# Designing a minibinder against GcrA

How can a small helical protein grip a surface made mostly of loops, where hydrophobic side chains sit among charges and backbone groups? That is the problem posed by this site on GcrA, a cell cycle regulator from the Sinorhizobium/Ensifer group. All structures and binding outcomes here come from computation, not measurement.

Target sequence: MNEYQREFIPANAYDVQRLPYAKRLEELSPGECIWPINGGGPYLFCAAKAVGKYCPHHKARLIQKKGTHSHQ

Starting binder, 86 residues: SRRAFARMARRTGRSAVRLLARMRRSGSPDDLDEAIDVAEELADIHPNLNFFGLNELFREYDRIIDAYLDYIFRVREALARRAAAS

Predicted structure:
């Protein structure tokens, strides 16, 4: 089975707020955030305006987690 | 575990690179759904590489995802042109 567990990065309140605007991967345009806001079937992505691959919120979330080291 | 996740991510990344090379050589639009499925899996893994401190893999995935998105967008555009011409 997969050794990867999706719960490493669980959805938060912001991700829930993004659901009405979320897109399938093939629907994204360049410059839209590719943060996966659900755990698949089908995958939905944030689609907010990105700086690089992630919008400011998800980029900040990524940087914050890196600085605190994840449990596992 | 971090080690187990890293092994899975390395295998997945190598497999994804080989598959993209085959799809590019094929040039068939029939591969689009498979390319999307792989890109979605890579995107799901990508933030976790950062959280596990796997910085080299994170940068590698960054490049692989870019290549997949480029492929997907180009095929999507080609299909759209074909549909408009019909």
């Amino acid at each position: 089975m997969n050794e990867y567990q999706r719960e490493f990065i669980p959805a938060n309140a912001y991700d829930v707020q993004r659901l009405p605007y979320a897109k399938r991967l093939e629907e994204l345009s360049p410059g839209e955030c590719i943060w996966p806001i659900n755990g698949g079937g089908p995958y939905l992505f944030c689609a907010a305006k990105a700086v690089g691959k992630y919008c400011p919120h998800h980029k900040a979330r990524l940087i914050q987690k890196k600085g605190t080291h994840s449990h596992q | 575990s971090r080690r187990a996740f890293a092994r899975m991510a390395r295998r997945t990344g190598r497999s994804a690179v080989r598959l993209l090379a085959r799809m590019r050589r094929s040039g068939s639009p029939d591969d689009l759904d498979e390319a999307i499925d792989v890109a979605e899996e890579l995107a799901d893994i990508h933030p976790n590489l950062n959280f596990f401190g796997l910085n080299e893999l994170f940068r590698e995935y960054d490049r692989i995802i870019d290549a997949y998105l480029d492929y997907i967008f180009r095929v999507r555009e080609a299909l759209a042109r074909r549909a408009a011409a019909s």

Each trial mutates the baseline, the best binder so far. Mutations always refer to the binder.

## Trial 1: D44E

Problem: Where does D44E stand against the baseline in predicted binding?

Solution: Behind it. Asp44, in binder helix 2, forms a salt bridge with target Arg6 and rests against target Tyr43. Glutamate keeps only the tyrosine contact, and binder Phe58 loses target Leu62. The charge is unchanged, so the extra length probably fits poorly.

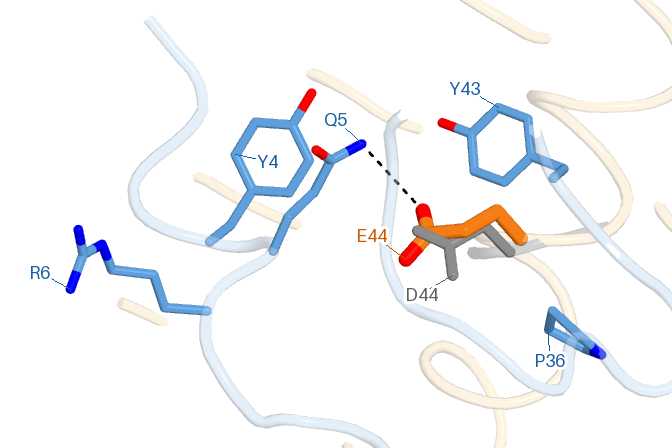
D44E near target Arg6 and Tyr43, with the old side chain gray, the new one orange and target residues blue. Throughout, dashed lines are the polar contacts of just the one model drawn; the text follows the consensus of the predictions, so the two can differ.

## Trial 2: R2N+N50I+F51W

Problem: What is the predicted verdict on R2N+N50I+F51W?

Solution: Strongly detrimental, with no reliable bound structure. Arg2 has no stable contact in the baseline, whereas Asn50 meets target Leu62 and Phe51 meets target Ile9, Trp35 and Lys65. Those two interface positions are the likelier culprits, though neither is isolated.

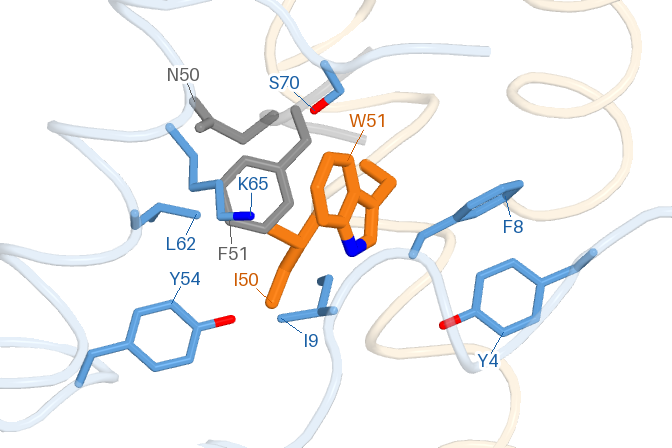
F51W and N50I overlaid on the baseline pose, near target Ile9, Leu62 and Lys65.

## Trial 3: S1H+N50Q+R76S

Problem: Does S1H+N50Q+R76S gain or lose predicted affinity?

Solution: It loses a great deal, and its placement becomes uncertain. Ser1 has no lasting partner, and glutamine lengthens the side chain beside target Leu62. Arg76, in helix 3, donates hydrogen bonds to the backbone of target Glu26 and Leu28, which serine is probably too short to reach.

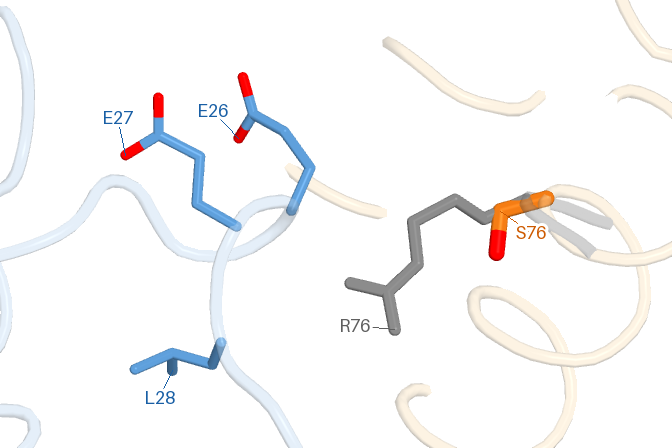
R76S overlaid on the baseline pose, near target Glu26 and Leu28.

## Trial 4: F52L+R59D

Problem: How does F52L+R59D rank in modelled binding?

Solution: Ahead, and it becomes the baseline. Position 52 trades target Phe8 for Tyr4, while position 59 has no stable contact with either charge. Binder Ala39 gains target Leu25, binder Asn50 hydrogen-bonds to the backbone of target Ile63, and binder Asn48 loses target Ile9. The interface seems to resettle, with neither mutation separately creditable.

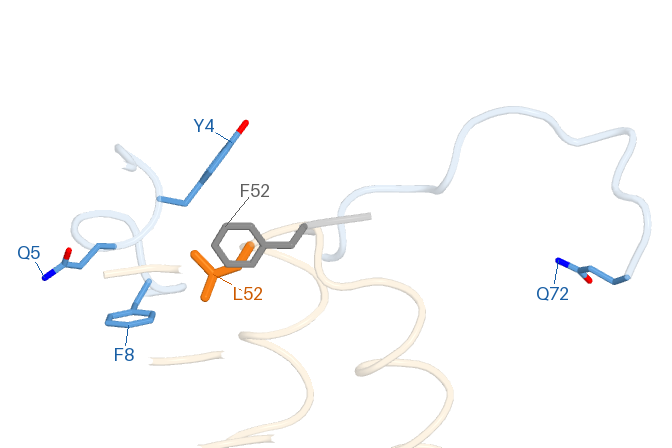
F52L near target Tyr4 and Phe8.

## Trial 5: I65S+D66Y

Problem: What is the computed verdict on I65S+D66Y?

Solution: Very detrimental, leaving no trustworthy pose. In the baseline, helix 3 holds target Lys53 in two ways: Ile65 lies against it and Asp66 pairs with its charge. Removing both the hydrophobic surface and the acid plausibly releases that lysine.

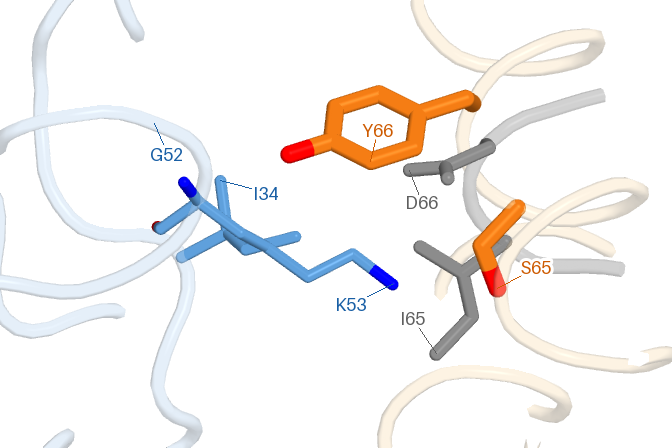
D66Y and I65S near target Ile34 and Lys53.

## Trial 6: D44G

Problem: Is D44G expected to gain or lose affinity?

Solution: It gains, and is carried forward. In this baseline Asp44 only rests on target Tyr43; glycine just grazes that ring and target Pro36. Binder Glu40 gains a salt bridge to target Arg24 and a hydrogen bond to the Tyr43 backbone, and binder Asp59 pairs with target Lys65. Packing against target Tyr54 and Tyr4 is lost. Removing the side chain may let helix 2 seat better.

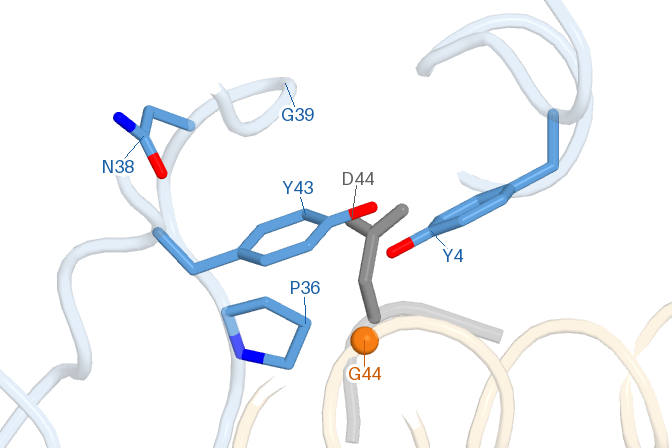
D44G near target Pro36 and Tyr43.

## Trial 7: A43R+D62E+R76K

Problem: Where does A43R+D62E+R76K stand in predicted binding?

Solution: Far behind, without a dependable pose. Arginine may crowd target Phe45, where Ala43 sits. The other mutations keep charge but alter geometry, which could disturb Asp62's salt bridge and hydrogen bond to target Lys53, or Arg76's bond to the target Leu28 backbone.

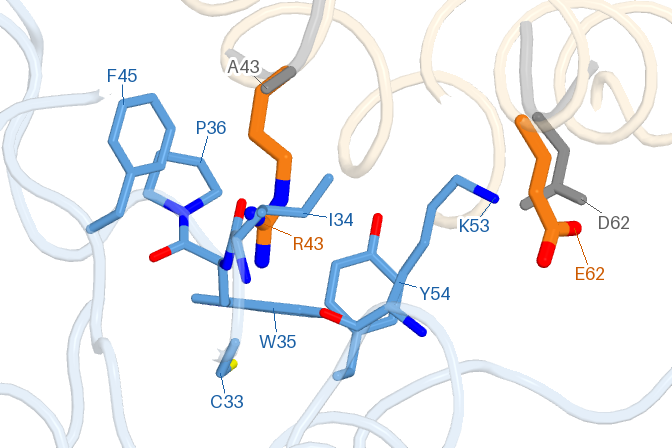
A43R and D62E overlaid on the baseline pose, near target Phe45 and Lys53.

## Trial 8: F51A

Problem: What is the modelled verdict on F51A?

Solution: Neutral, so the baseline stays. Phe51 touches target Ile9 and Ile63, and alanine keeps only Ile9. The aromatic ring apparently adds little.

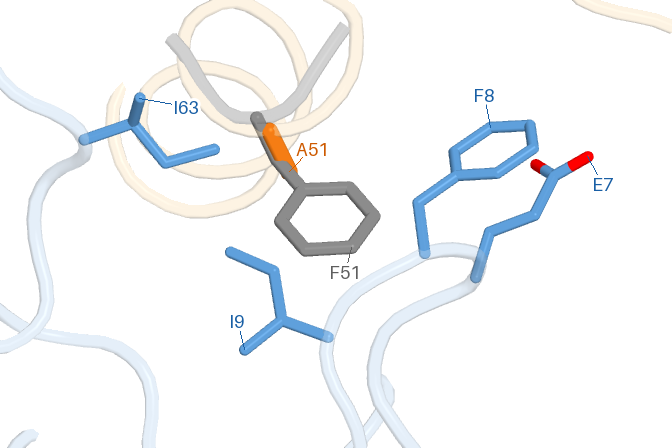
F51A near target Ile9 and Ile63.

## Trial 9: D59H+D66Y+R76A

Problem: Does predicted affinity rise or fall with D59H+D66Y+R76A?

Solution: It falls sharply, and no convincing complex emerges. The mutations remove the acids paired with target Lys65 and Lys53, along with the donor to the target Leu28 backbone. Losing these polar anchors together is a likely cause.

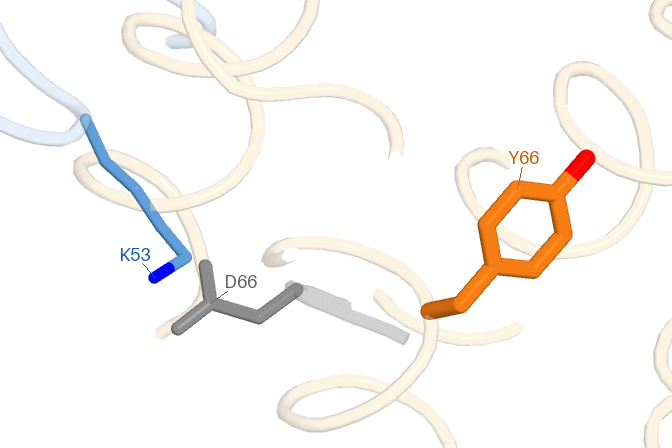
D66Y overlaid on the baseline pose, near target Lys53.

## Trial 10: N48G+F51N

Problem: How does N48G+F51N compare in computed binding?

Solution: Far behind. Position 48 leaves target Phe8 and only brushes Ile9. Asn51 exchanges packing on target Ile9 and Ile63 for hydrogen bonds to Lys65 and the Phe8 backbone, while binder Asn50 loses its hold on Ile63. The new bonds apparently fail to repay those losses.

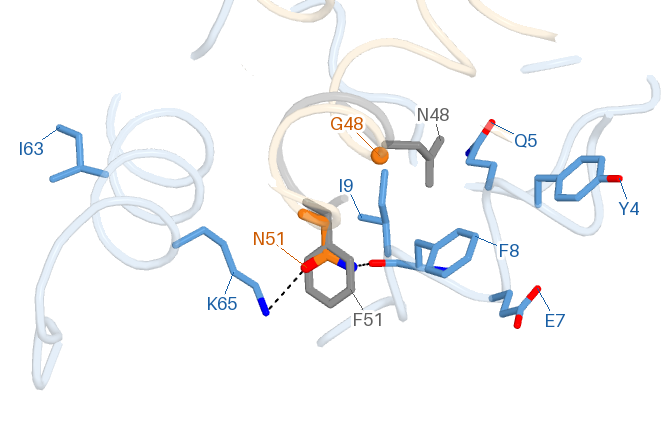
F51N and N48G near target Phe8, Ile9, Ile63 and Lys65.

## Trial 11: L52V+D59E+R76V

Problem: What is the predicted verdict on L52V+D59E+R76V?

Solution: Strongly detrimental. All three positions lose their target partners: Phe8 for Leu52, Lys65 for Asp59 and the Leu28 backbone for Arg76. Binder Glu40 also loses its polar links. Valine's side chain is short and cannot donate hydrogen bonds, which may explain part of the drop.

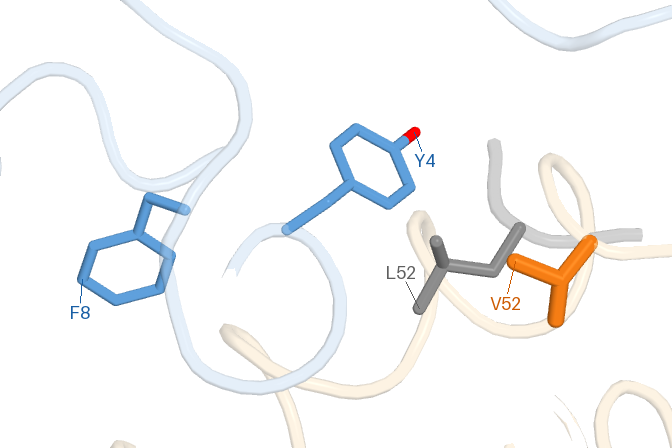
L52V near target Tyr4 and Phe8.

## Trial 12: E40V

Problem: Does E40V gain or lose modelled affinity?

Solution: It loses. Valine keeps Glu40's packing on target Leu25, Tyr43 and Phe45 and removes a like charge near Glu26, but gives up the Arg24 salt bridge and the Tyr43 backbone bond. Binder Pro47 also leaves target Pro36. A branched, nonpolar residue may suit this partly polar spot poorly.

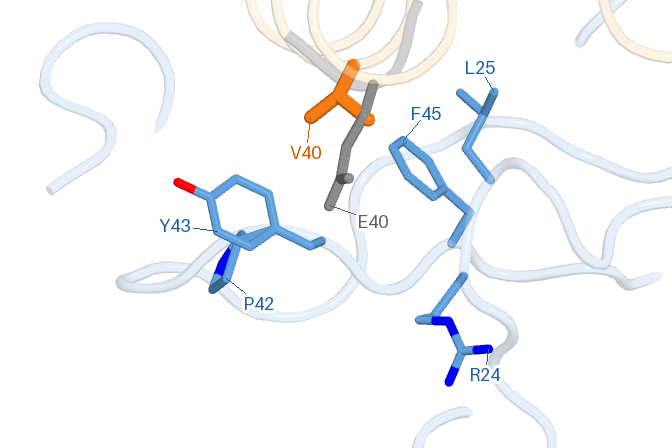
E40V near target Arg24, Leu25, Tyr43 and Phe45.

## Trial 13: E40D

Problem: Where does E40D stand in predicted binding?

Solution: Level with the baseline, which is retained. Aspartate keeps the packing and backbone bond to target Tyr43 but no longer reaches Arg24, Leu25 or Phe45. The salt bridge thus looks dispensable, perhaps because the repulsion from target Glu26 disappears too.

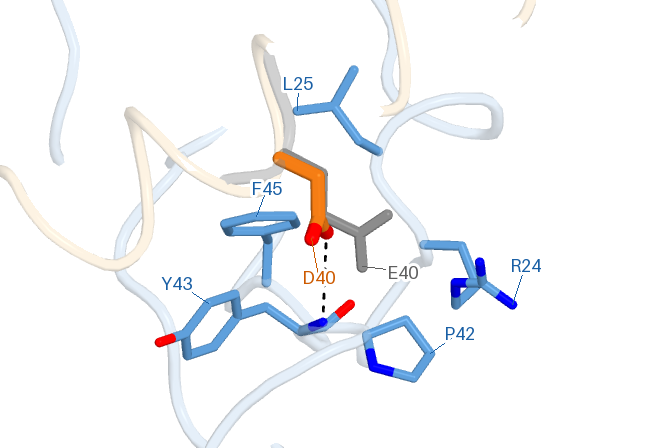
E40D near target Arg24, Leu25, Tyr43 and Phe45.

## Trial 14: E40S+F51A+A67E

Problem: What is the computed verdict on E40S+F51A+A67E?

Solution: Beneficial, making this the new baseline. Ser40 drops glutamate's polar links but touches target Leu25 and Phe45 without placing a negative charge near Glu26. Ala51 keeps target Ile9 and loses Ile63, and position 67 has no stable contact before or after. F51A alone is neutral, so serine is a plausible contributor, though unproven.

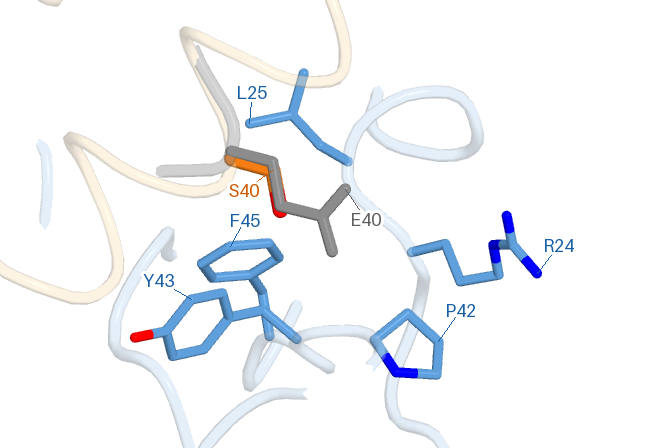
E40S near target Arg24, Leu25, Tyr43 and Phe45.

## Trial 15: R76W

Problem: Is R76W predicted to gain or lose affinity?

Solution: It loses heavily. Tryptophan lies against target Glu26 instead of hydrogen-bonding to the Leu28 backbone, and binder Ile36 and Ala39 both leave target Leu25. This single mutation suggests that arginine's long polar reach secures this edge of the interface.

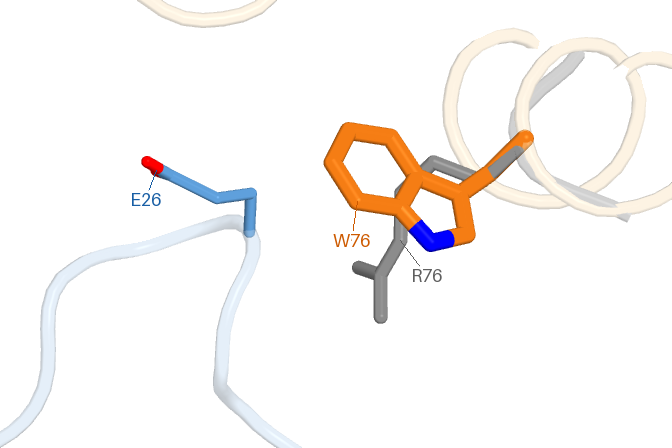
R76W near target Glu26, with the old binder overlaid on the new pose.

## Trial 16: P47S+A51M

Problem: How does P47S+A51M rank in expected binding?

Solution: Far behind. Pro47 nestles against target Trp35 and Pro36, whereas serine keeps only Trp35. Met51 leaves target Ile9 and merely skims Ile63. Proline's rigid ring may be hard to replace, but the two effects cannot be separated.

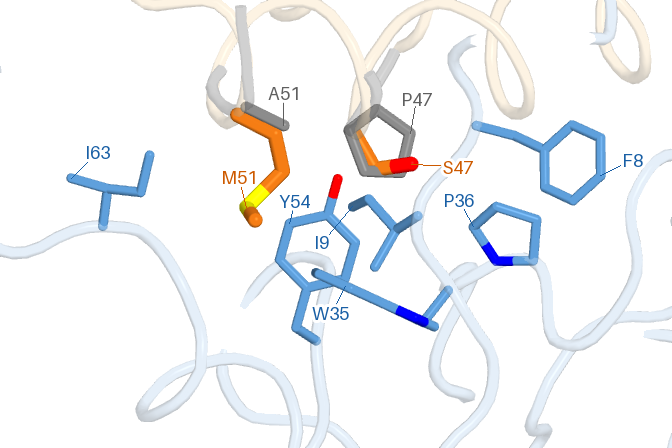
P47S and A51M near target Ile9, Trp35, Pro36 and Ile63.

## Trial 17: D66V

Problem: What is the predicted verdict on D66V?

Solution: Severely detrimental. The salt bridge to target Lys53 dwindles to a glancing contact, and binder Asp62 loses its backbone hydrogen bond with that lysine. The acid at 66 therefore seems to support a wider network, consistent with both D66Y variants.

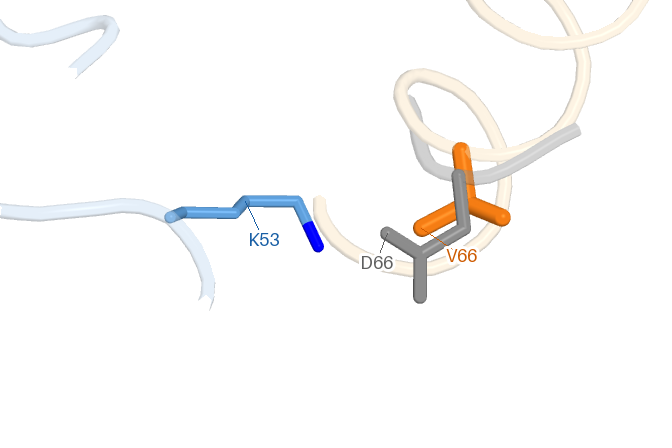
D66V near target Lys53.

## Trial 18: A39L+A43G

Problem: Does A39L+A43G gain or lose computed affinity?

Solution: It loses substantially. Leucine meets target Leu25, as alanine already does, while Gly43 gives up target Phe45 and scarcely reaches Pro36. Added bulk at 39, the missing methyl at 43, or both may spoil a close fit.

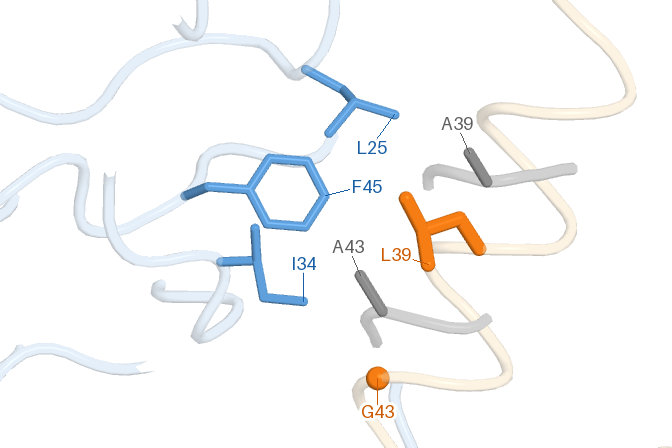
A43G and A39L near target Leu25 and Phe45.

## Trial 19: S1L+I36Y+S40M

Problem: Where does S1L+I36Y+S40M stand in modelled binding?

Solution: Far behind. Leu1 gains target Tyr4 and Phe8, and Tyr36 keeps target Leu25 and Glu26. Met40 trades Leu25 for target Tyr43 while keeping Phe45, and binder Ala39 also loses Leu25. Crowding there is possible, but the contacts do not explain so large a fall.

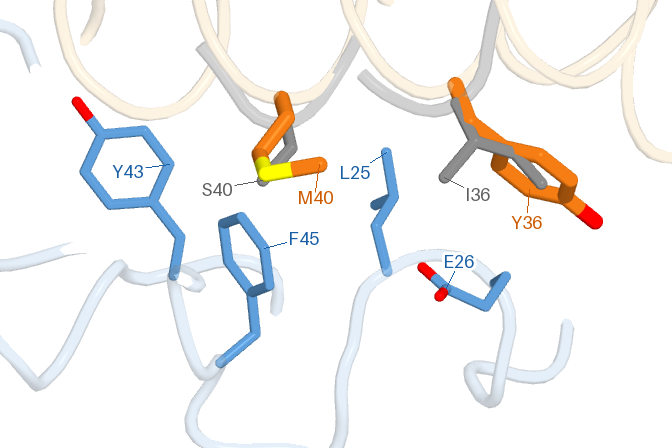
S40M and I36Y near target Leu25, Glu26, Tyr43 and Phe45.

## What does this target want from a binder?

The best design comes from trial 14 and carries E40S+D44G+F51A+F52L+R59D+A67E. Its interface is confidently modelled, and it is predicted to bind far better than the start.

Final binder: SRRAFARMARRTGRSAVRLLARMRRSGSPDDLDEAIDVASELAGIHPNLNALGLNELFDEYDRIIDEYLDYIFRVREALARRAAAS

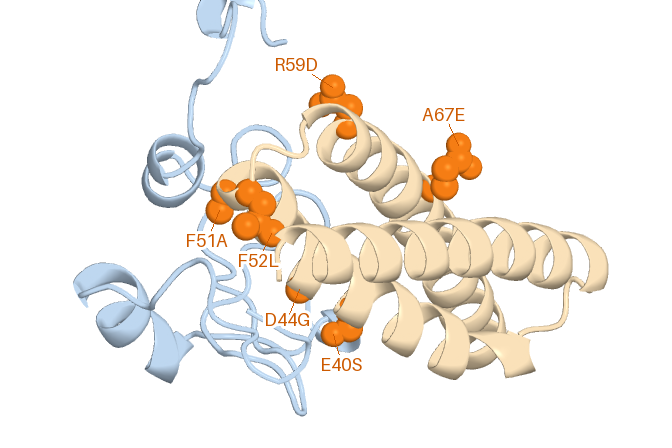
The final complex, with the target pale blue, the binder pale orange and side chains that differ from the start as orange spheres.

The predictions favor compact residues where binder helix 2 crosses target Leu25, Pro36 and Phase-adjacent Tyr43 and Phe45: Ala39, Ser40, Ala43 and Gly44, flanked by Ile36. Further along, they favor keeping Pro47 against target Trp35 and Pro36, Asn48 and Leu52 against target Phe8, and Asn50 bonded to the target Ile63 backbone. Alanine suffices at 51. Many of these preferences rest on combined mutations.

On helix 3, the clearest preferences are an acid at 66, which holds target Lys53 alongside Asp62 and Ile65, and arginine at 76 for the target Leu28 backbone. The predictions argue against replacing these anchors with hydrophobic residues, adding bulk to the close-fitting face of helix 2, or assuming that a residue of the same charge will do the same job.